User: The target is RNA 2',3'-cyclic phosphodiesterase from Rhodobacterales, and the binder is a 73-residue minibinder.

Target sequence: MIRAFIALPLPGETREALAMLQHMLPLSRRVPPENMHLTLAFLGDLDDETLEAVHDGLQAIAAPPIELKLAGVGTFGGDKPRSVHAQVAPGPELDALQAKVARAARSGGAQVASRSFVPHVTLSRERPRGPDLMRLEQGGAALSGWRAPPVRVEEFCLYRSDLGGGPARYTPLACYPLTG

Starting binder: MNNFGLTDKEFKELFDDLVELFDENESSKEPDSPFDLLMTSHDIFKEYVPNLTSEEFIEYLKWFIKKWKELKQ

Computed backbone of the complex, before any changes:
């Protein structure tokens, strides 16, 4: 069994801009910059046969390169935040790619959640409350105009994840070009 | 279930932290993606068991989700 997900890798310049953003915010549990990505689909635990079927389906996807527009800071969880992220502008090409990826994964035998796709890049996984939440809200408001330089993503990748006591390790198993 | 060398109090605290996370996520108007929920669960677990293996985390989380669902009945 392999725990797998499909994501857009981020270029080094984009990871550097996000790392700078992490340090401009009062974060206590930062995601390592090398682990930052935009998740398209979480696949859970797959056996080798299902993984191969998903891979075959992903190879067949035809889609154009994605222009990512990273602008602003957000959270999930409303009044009880559980993560802090850089916001990604939605767009028809990104939504179409995500739909194709999710469909290919399901056709290969993976169970992919049917929740709405909200594109984002997680900066930290922390649950601030009280004064810590107030400081985070103030930092986020001060950075409401933050944006990264435009980024063009020309591939998506299938990753395995290894979650032990140390930092999470993500290993690309295959990457698929976005050529149009 | 393996208690990972935790005291009874620590094991209960870990379980309760995860119950809170899953309850808040289920009732949230803005729930986490499955990937983010997994990763937050892992971060909580690492606070109690810094030397855990990936297999131990997976086994605990499957057991936890089963127990959490039973609490909802």
């Amino acid at each position: 069994m392999i725990r797998a997900f499909i994501a857009l890798p981020l270029p080094g310049e984009t990871r550097e801009a996000l790392a700078m953003l992490q340090h401009m915010l009062p974060l206590s549990r930062r995601v390592p910059p090398e682990n930052m990505h935009l998740t398209l689909a979480f696949l859970g635990d797959l056996d080798d046969e299902t993984l191969e079927a998903v891979h075959d389906g992903l190879q067949a996807i035809a889609a154009p390169p994605i222009e990512l527009k990273l602008a602003g800071v957000g959270t999930f969880g409303g009044d009880k935040p559980r993560s802090v992220h850089a916001q990604v502008a939605p767009g028809p090409e990104l939504d179409a790619l995500q739909a194709k990826v999710a469909r290919a994964a399901r056709s290969g035998g993976a169970q992919v959640a049917s929740r709405s796709f909200v594109p984002h890049v997680t900066l930290s996984r922390e649950r601030p409350r009280g004064p810590d939440l107030m400081r985070l809200e103030q930092g986020g408001a001060a950075l409401s105009g933050w944006r990264a330089p435009p980024v063009r993503v020309e591939e998506f990748c299938l990753y395995r994840s290894d979650l032990g006591g140390g930092p999470a390790r993500y290993t690309p198993l295959a990457c698929y070009p976005l050529t149009g | 279930m393996n208690n990972f060398g935790l005291t009874d109090k620590e094991f209960k605290e870990l379980f309760d932290d995860l119950v809170e996370l899953f309850d808040e996520n289920e009732s949230s108007k803005e729930p986490d993606s499955p990937f983010d929920l997994l990763m937050t669960s892992h971060d909580i677990f690492k606070e109690y068991v810094p030397n855990l293996t990936s297999e131990e985390f997976i086994e605990y989380l499957k057991w936890f989700i089963k127990k959490w669902k039973e609490l909802k009945q």

How does this design sit on the target?

Expert: Its second helix forms the centre of the interface. Binder Phe35 nestles among target Phe5, His37, Thr39, Phe42 and Tyr170, while binder Asp36 hydrogen-bonds to target His120 and Thr122 and pairs with Arg125. The first helix and following loop meet target Lys80, Arg82 and Arg127, and later binder residues lie along the target's Leu163 to Gly166 loop.

All structures and binding changes here are computed predictions, not measurements. Each step is compared with the baseline, meaning the best design so far.

User: Is p.Glu24Tyr bad news for binding?

Expert: No, it is predicted to be neither good nor bad, so the baseline stays. Binder Glu24, in the first helix, forms salt bridges with target Lys80 and Arg129. Tyrosine instead rests against target Gly77, Asp79 and Lys80 and hydrogen-bonds to the backbone there, apparently an even trade.

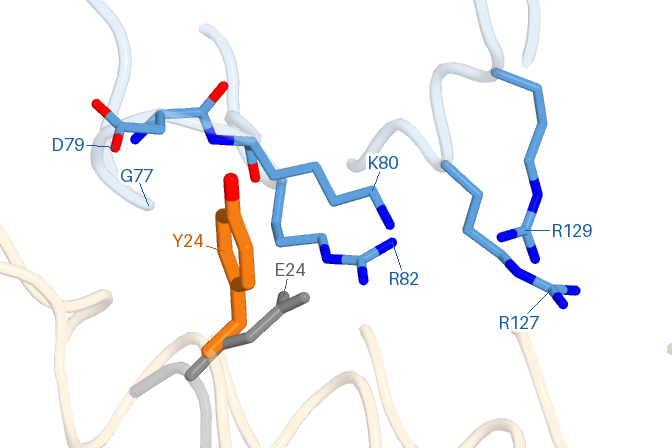
Binder p.Glu24Tyr, with the old side chain in gray, the new one in orange, and target residues including Asp79, Lys80 and Arg129 in blue. Throughout, dashed lines are the polar contacts of just the one model drawn; the description keeps to bonds found in a majority of the models.

User: True or false: p.Leu38Asp would boost the binder's affinity.

Expert: True, predicted affinity goes up sharply, and this becomes the baseline. Binder Leu38, in the second helix, lies against target Arg3, Phe42 and Leu163. Aspartate keeps the Phe42 contact and forms a salt bridge with Arg3, whose positive charge probably suits a carboxylate much better than a hydrocarbon. Nearby, binder Met39 gains contact with target Tyr170.

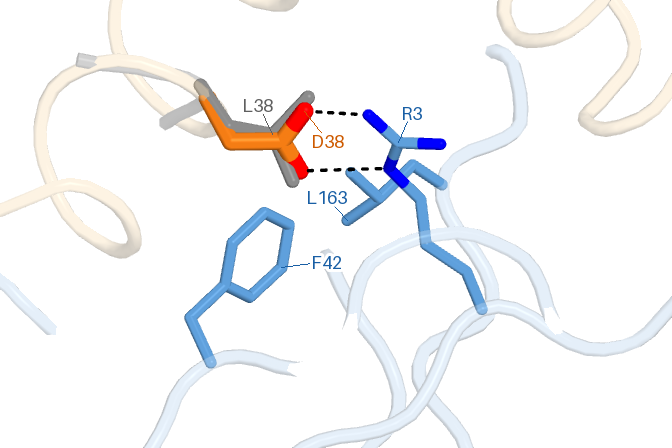
Binder p.Leu38Asp beside target Arg3, Phe42 and Leu163.

User: Identify the impact of p.Asp38Asn on binding strength.

Expert: Predicted binding strength decreases, so the binder keeps Asp38. Asparagine is similar in size and still touches target Phe42, but it offers Arg3 a neutral hydrogen bond in place of the salt bridge. This close comparison suggests that the charge itself matters.

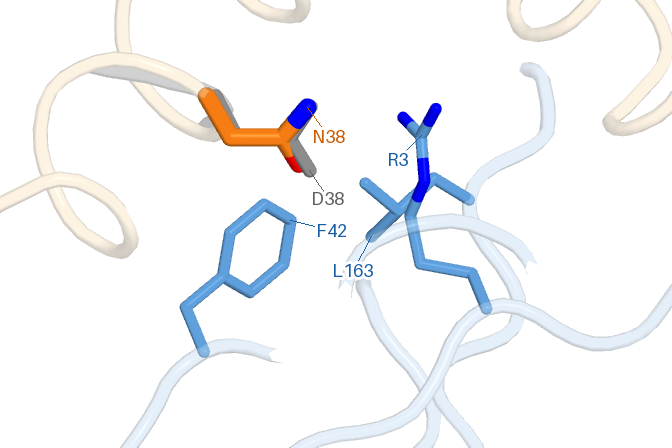
Binder p.Asp38Asn with target Arg3, Phe42 and Leu163.

User: Does the binder bind better with p.Phe35Leu?

Expert: No, it is predicted to bind far worse, and the mutation is dropped. The binder's phenylalanine touches target Phe5, His37, Phe42 and Tyr170, whereas leucine reaches only Phe5 and Phe42. The smaller, nonaromatic side chain probably underfills this ring-lined pocket.

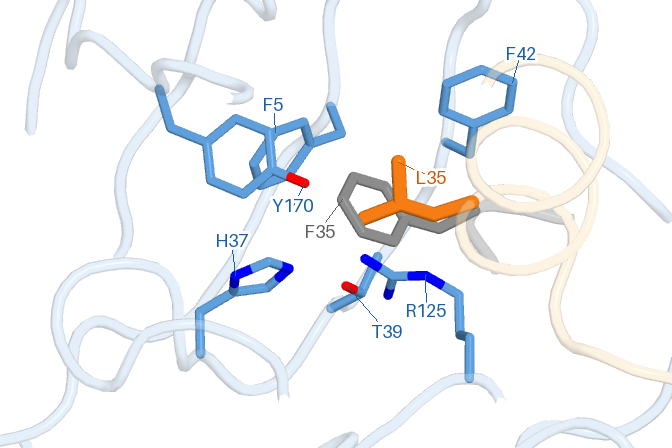
Binder p.Phe35Leu among target Phe5, His37, Phe42 and Tyr170.

User: Answer with up, down, or flat: how does p.Phe35Ile affect binding?

Expert: Down, steeply, in the prediction, so binder Phe35 stays. The variant cannot be placed reliably on the target, leaving no new contacts to interpret. Isoleucine branches close to the backbone and may be a poor substitute for a flat ring among the target's aromatic residues.

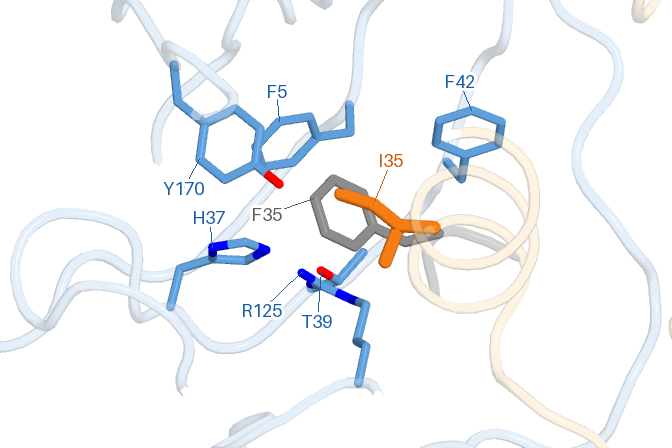
Binder p.Phe35Ile with target Phe5, His37, Phe42 and Tyr170.

User: Imagine a binder that differs from the baseline only by p.Leu52His. How would its affinity compare?

Expert: Its predicted affinity is higher, and the mutation joins Asp38 in the baseline. Binder Leu52, in the loop before the third helix, makes a backbone-to-backbone hydrogen bond with target Gly165. Histidine preserves it, lies against Gly164 and Gly165, and adds hydrogen bonds to the backbone of Leu163 and Gly164. Glycines leave their backbone accessible, which plausibly favors a polar partner.

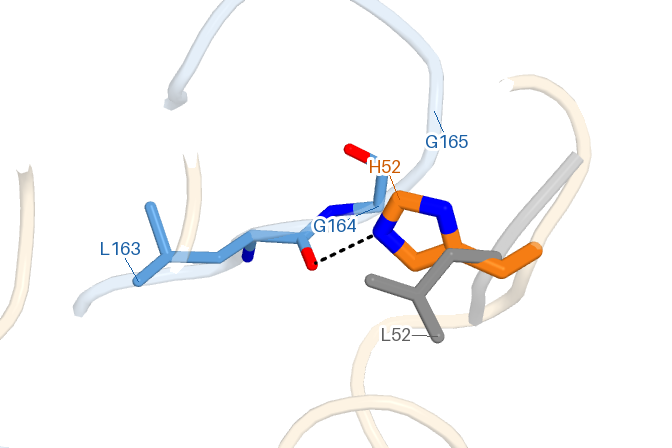
Binder p.Leu52His alongside target Leu163, Gly164 and Gly165.

User: On this new baseline, is p.Phe35Leu bad news for binding?

Expert: Yes, it is bad news: predicted binding weakens, and the baseline holds. Leucine touches target Phe5, Thr39 and Phe42 but loses the ring's contacts with His37 and Tyr170. The penalty is less severe than before, though the pocket still appears to prefer phenylalanine.

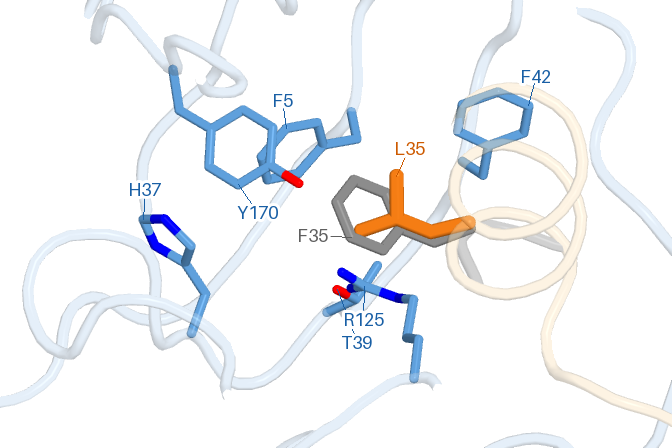
Binder p.Phe35Leu amid target Phe5, His37, Thr39, Phe42 and Tyr170.

User: True or false: p.Asp32Leu would boost affinity.

Expert: True, modelled affinity goes up, and the mutation is carried forward. Binder Asp32, in the loop before the second helix, hydrogen-bonds to target Ser83. Leucine gives that up and settles against target Arg82, while the backbone bond to Arg115 persists. Arginine has a hydrocarbon stretch beneath its charged tip, so nonpolar packing may explain the gain.

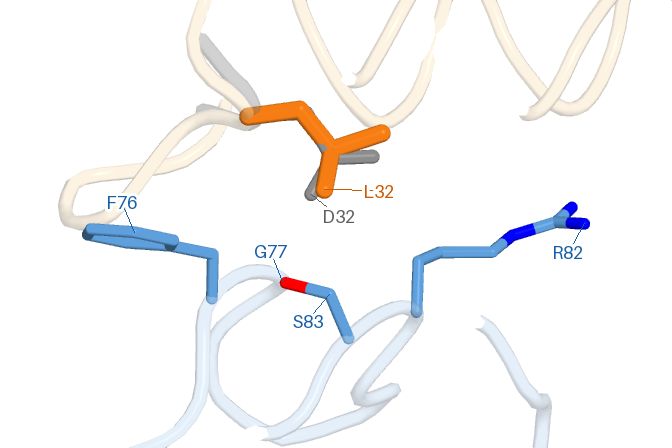
Binder p.Asp32Leu near target Phe76, Gly77, Arg82 and Ser83.

User: What impact does p.Glu47Trp have on binding strength?

Expert: Computed binding strength decreases greatly, so the baseline is unchanged. Binder Glu47, late in the second helix, forms a salt bridge with target Arg29, which tryptophan cannot do. Lost charge or added bulk could be responsible, but the variant has no trustworthy bound arrangement to show which.

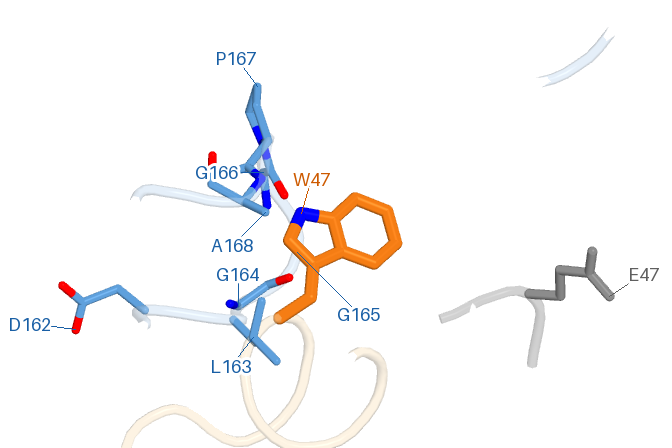
Binder p.Glu47Trp laid onto the earlier design's pose, with target Asp162 through Ala168.

User: Does the binder bind better with p.Thr53Arg?

Expert: No, predicted binding is about the same, and threonine stays. This binder loop position only grazes target Leu163 and Gly164, and arginine merely brushes Gly164. Neither side chain seems to contribute much to the interface.

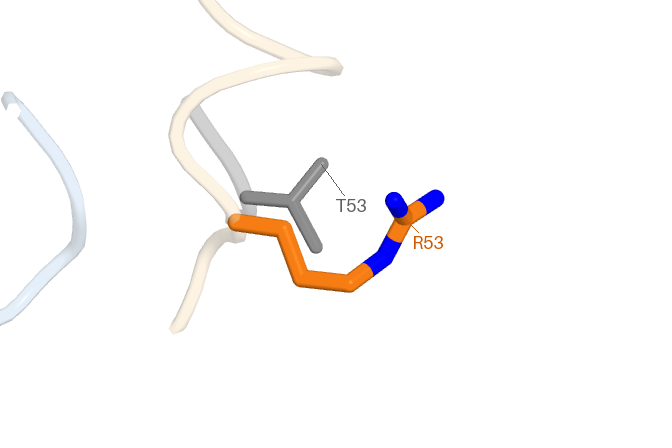
Binder p.Thr53Arg, with no target residue close enough to be drawn.

User: Up, down, or flat: how does p.Glu30Lys affect binding?

Expert: Flat, by the prediction, so it is not kept. Binder Glu30 sits in a loop and bonds through its backbone to the backbone of target Gly77. Lysine retains that bond and adds contact with target Phe76. The charge reversal is probably tolerated because the link does not involve the side chain.

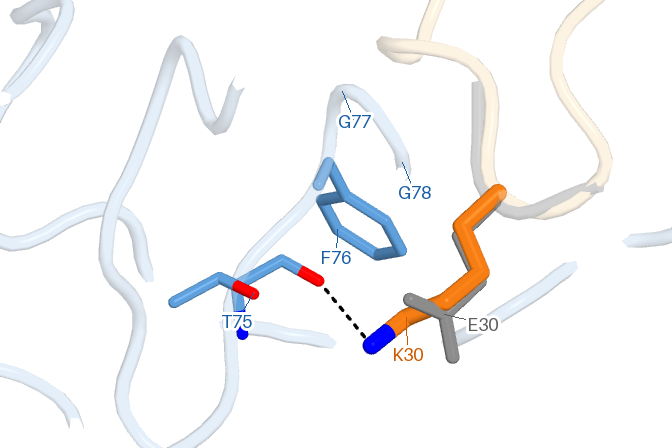
Binder p.Glu30Lys beside target Thr75, Phe76, Gly77 and Gly78.

User: Imagine the baseline with only p.Phe57Arg added. How would its affinity compare?

Expert: Lower affinity is expected, and the mutation is set aside. Binder Phe57, in the third helix, leans on target Leu163. Arginine still reaches that leucine but brings a positive charge close to target Arg3, and binder Asp38 loses its packing against Arg3. Repulsion is a likely contributor.

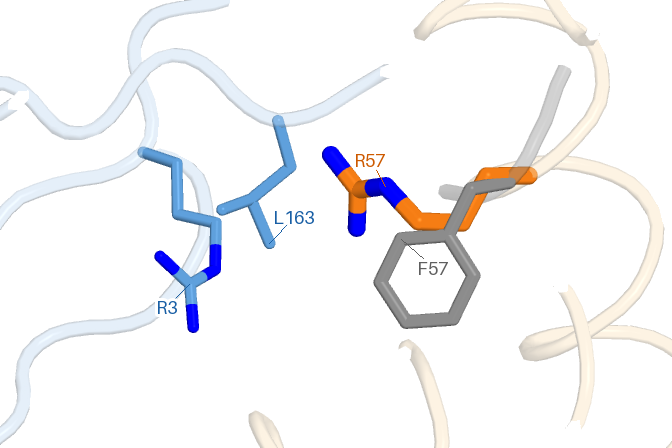
Binder p.Phe57Arg with target Arg3 and Leu163.

User: Is p.Leu21Phe bad news for binding?

Expert: Yes, predicted binding is worse, so leucine remains. Either side chain at this position in the binder's first helix rests on target Arg82, so the direct contact does not explain the drop. Among other shifts, binder Glu20 and Glu24 lose their salt bridges to target Arg127, which pairs with binder Glu47 instead. The larger ring may disturb the surrounding fit.

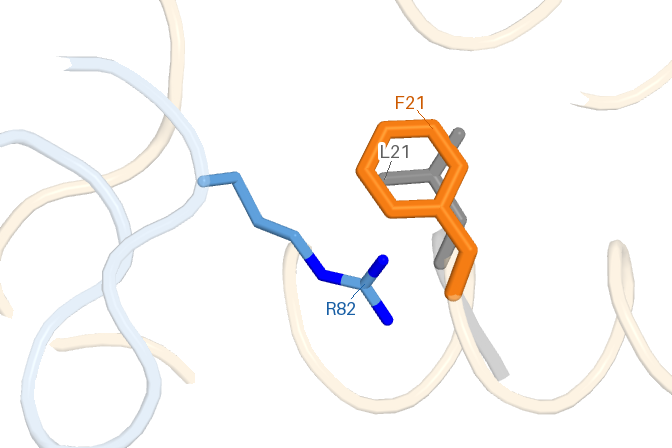
Binder p.Leu21Phe next to target Arg82.

User: True or false: p.Lys62Asp would boost affinity.

Expert: False; predicted affinity stays level, and the baseline stands. Binder Lys62, in the third helix, touches target Asp45 and forms a salt bridge with it. Aspartate replaces that pairing with neighbouring negative charges. The contacts do not explain why this carries no clear cost.

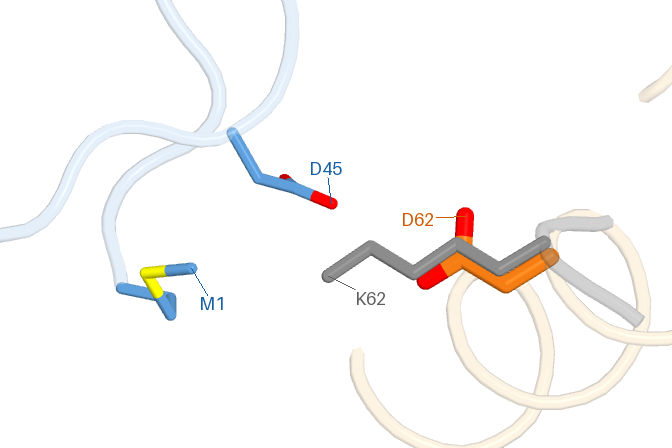
Binder p.Lys62Asp near target Met1 and Asp45.

User: Identify the impact of p.Met39Gln on binding strength.

Expert: Modelled binding strength is essentially unaffected, so methionine is retained. Binder Met39, in the second helix, fits against target Arg125, Leu163 and Tyr170. Glutamine, of similar length, keeps those contacts and hydrogen-bonds to Tyr170. That bond may just repay the cost of taking an amide out of water.

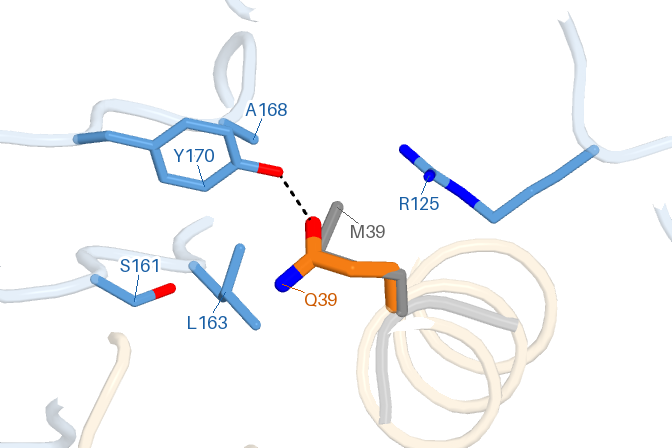
Binder p.Met39Gln among target Arg125, Leu163 and Tyr170.

User: Does the binder bind better with p.Glu20Ile?

Expert: No, about the same in the prediction, and the baseline carries on. Binder Glu20, in the first helix, forms a salt bridge with target Arg127, while isoleucine hardly reaches Arg82 or Arg127. The bridge seems dispensable, perhaps because binder Glu24 also pairs with Arg127.

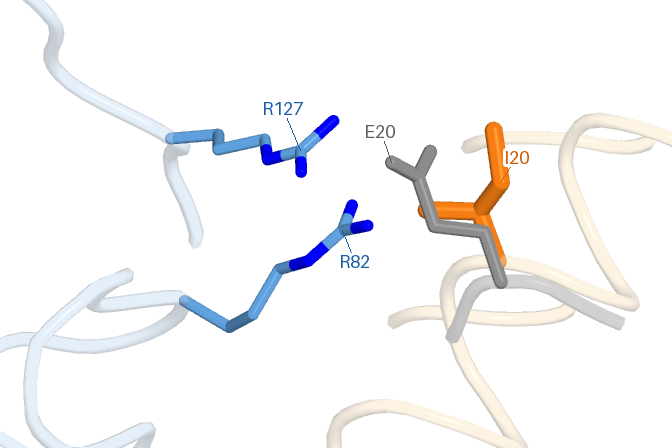
Binder p.Glu20Ile with target Arg82 and Arg127.

User: Up, down, or flat: what does p.Lys46Glu do to binding?

Expert: Predicted binding goes down, so lysine stays. Binder Lys46, in the second helix, lies against target Gly165 and hydrogen-bonds to the backbone of Gly165 and Gly166. Glutamate scarcely touches this loop, probably because it cannot donate hydrogen bonds to backbone carbonyls. A new salt bridge between binder Asp43 and target Arg29 apparently does not compensate.

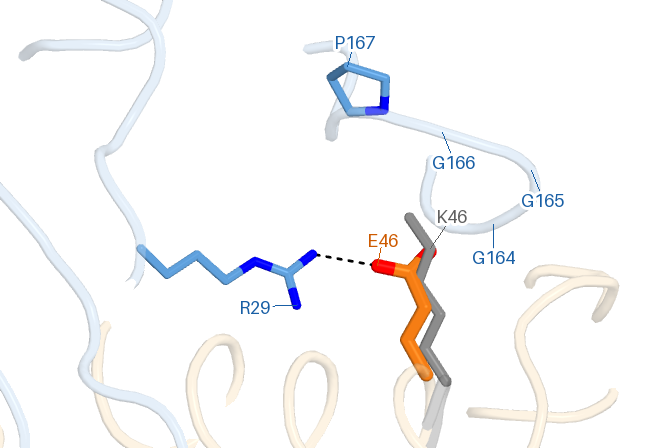
Binder p.Lys46Glu beside target Arg29 and Gly164 through Pro167.

User: Imagine a version differing from the baseline only by p.Asp38Pro. How would its affinity compare?

Expert: Its computed affinity is lower, and the binder keeps Asp38. Proline maintains contact with target Phe42 but loses both the packing and the salt bridge with Arg3. That fits the apparent preference for negative charge here, and proline may also strain the helix.

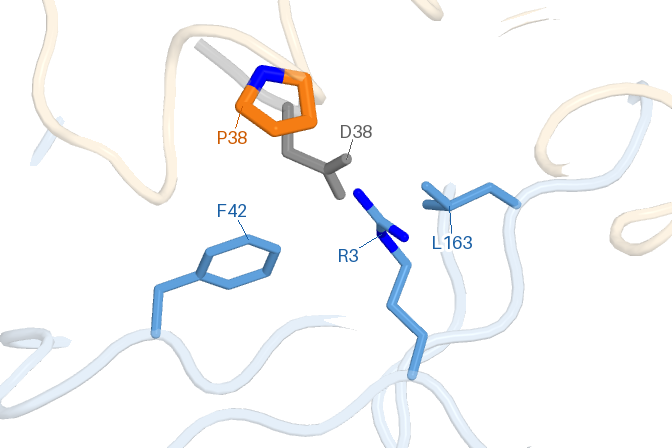
Binder p.Asp38Pro near target Arg3, Phe42 and Leu163.

User: Which design comes out best overall?

Expert: The one carrying p.Asp32Leu/p.Leu38Asp/p.Leu52His. It is predicted to bind far better than the start, and its interface is modelled with confidence.

Final binder: MNNFGLTDKEFKELFDDLVELFDENESSKEPLSPFDLDMTSHDIFKEYVPNHTSEEFIEYLKWFIKKWKELKQ

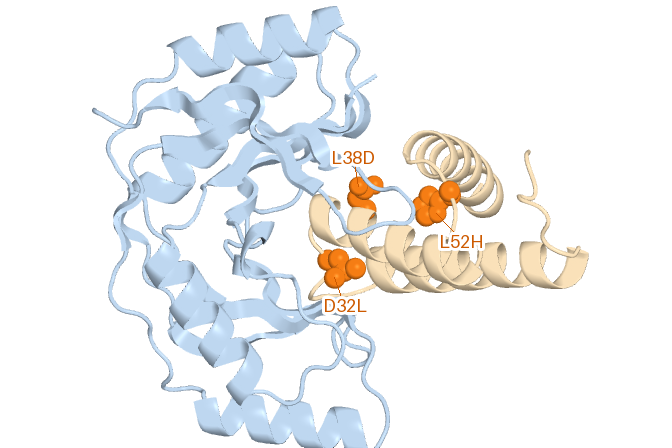
The whole final complex, with the target in pale blue, the binder in pale orange, and binder side chains Leu32, Asp38 and His52 as orange spheres.

User: What does this target want from a binder?

Expert: The predictions favor an interface built around the binder's second helix, with phenylalanine at position 35 filling the target's aromatic pocket and aspartate at 38 facing target Arg3. Binder Asp36 is also closely engaged, with target His120, Thr122 and Arg125, though no step tests it.

Along the target's glycine-rich loop, they favor side chains that can hydrogen-bond to backbone, as binder Lys46 and His52 do. Against target Arg82, leucine is preferred over aspartate at binder position 32 and over phenylalanine at 21. Binder Glu47 opposite target Arg29 and binder Phe57 on target Leu163 look worth keeping, although each is compared with only one alternative.

Binder positions 20, 24, 30, 39, 53 and 62 tolerate the substitutions tried, so a modelled salt bridge does not always matter. The changes to avoid, according to the predictions, are smaller aliphatic residues at 35, loss of negative charge at 38, glutamate at 46, tryptophan at 47, and a positive charge at 57 beside target Arg3.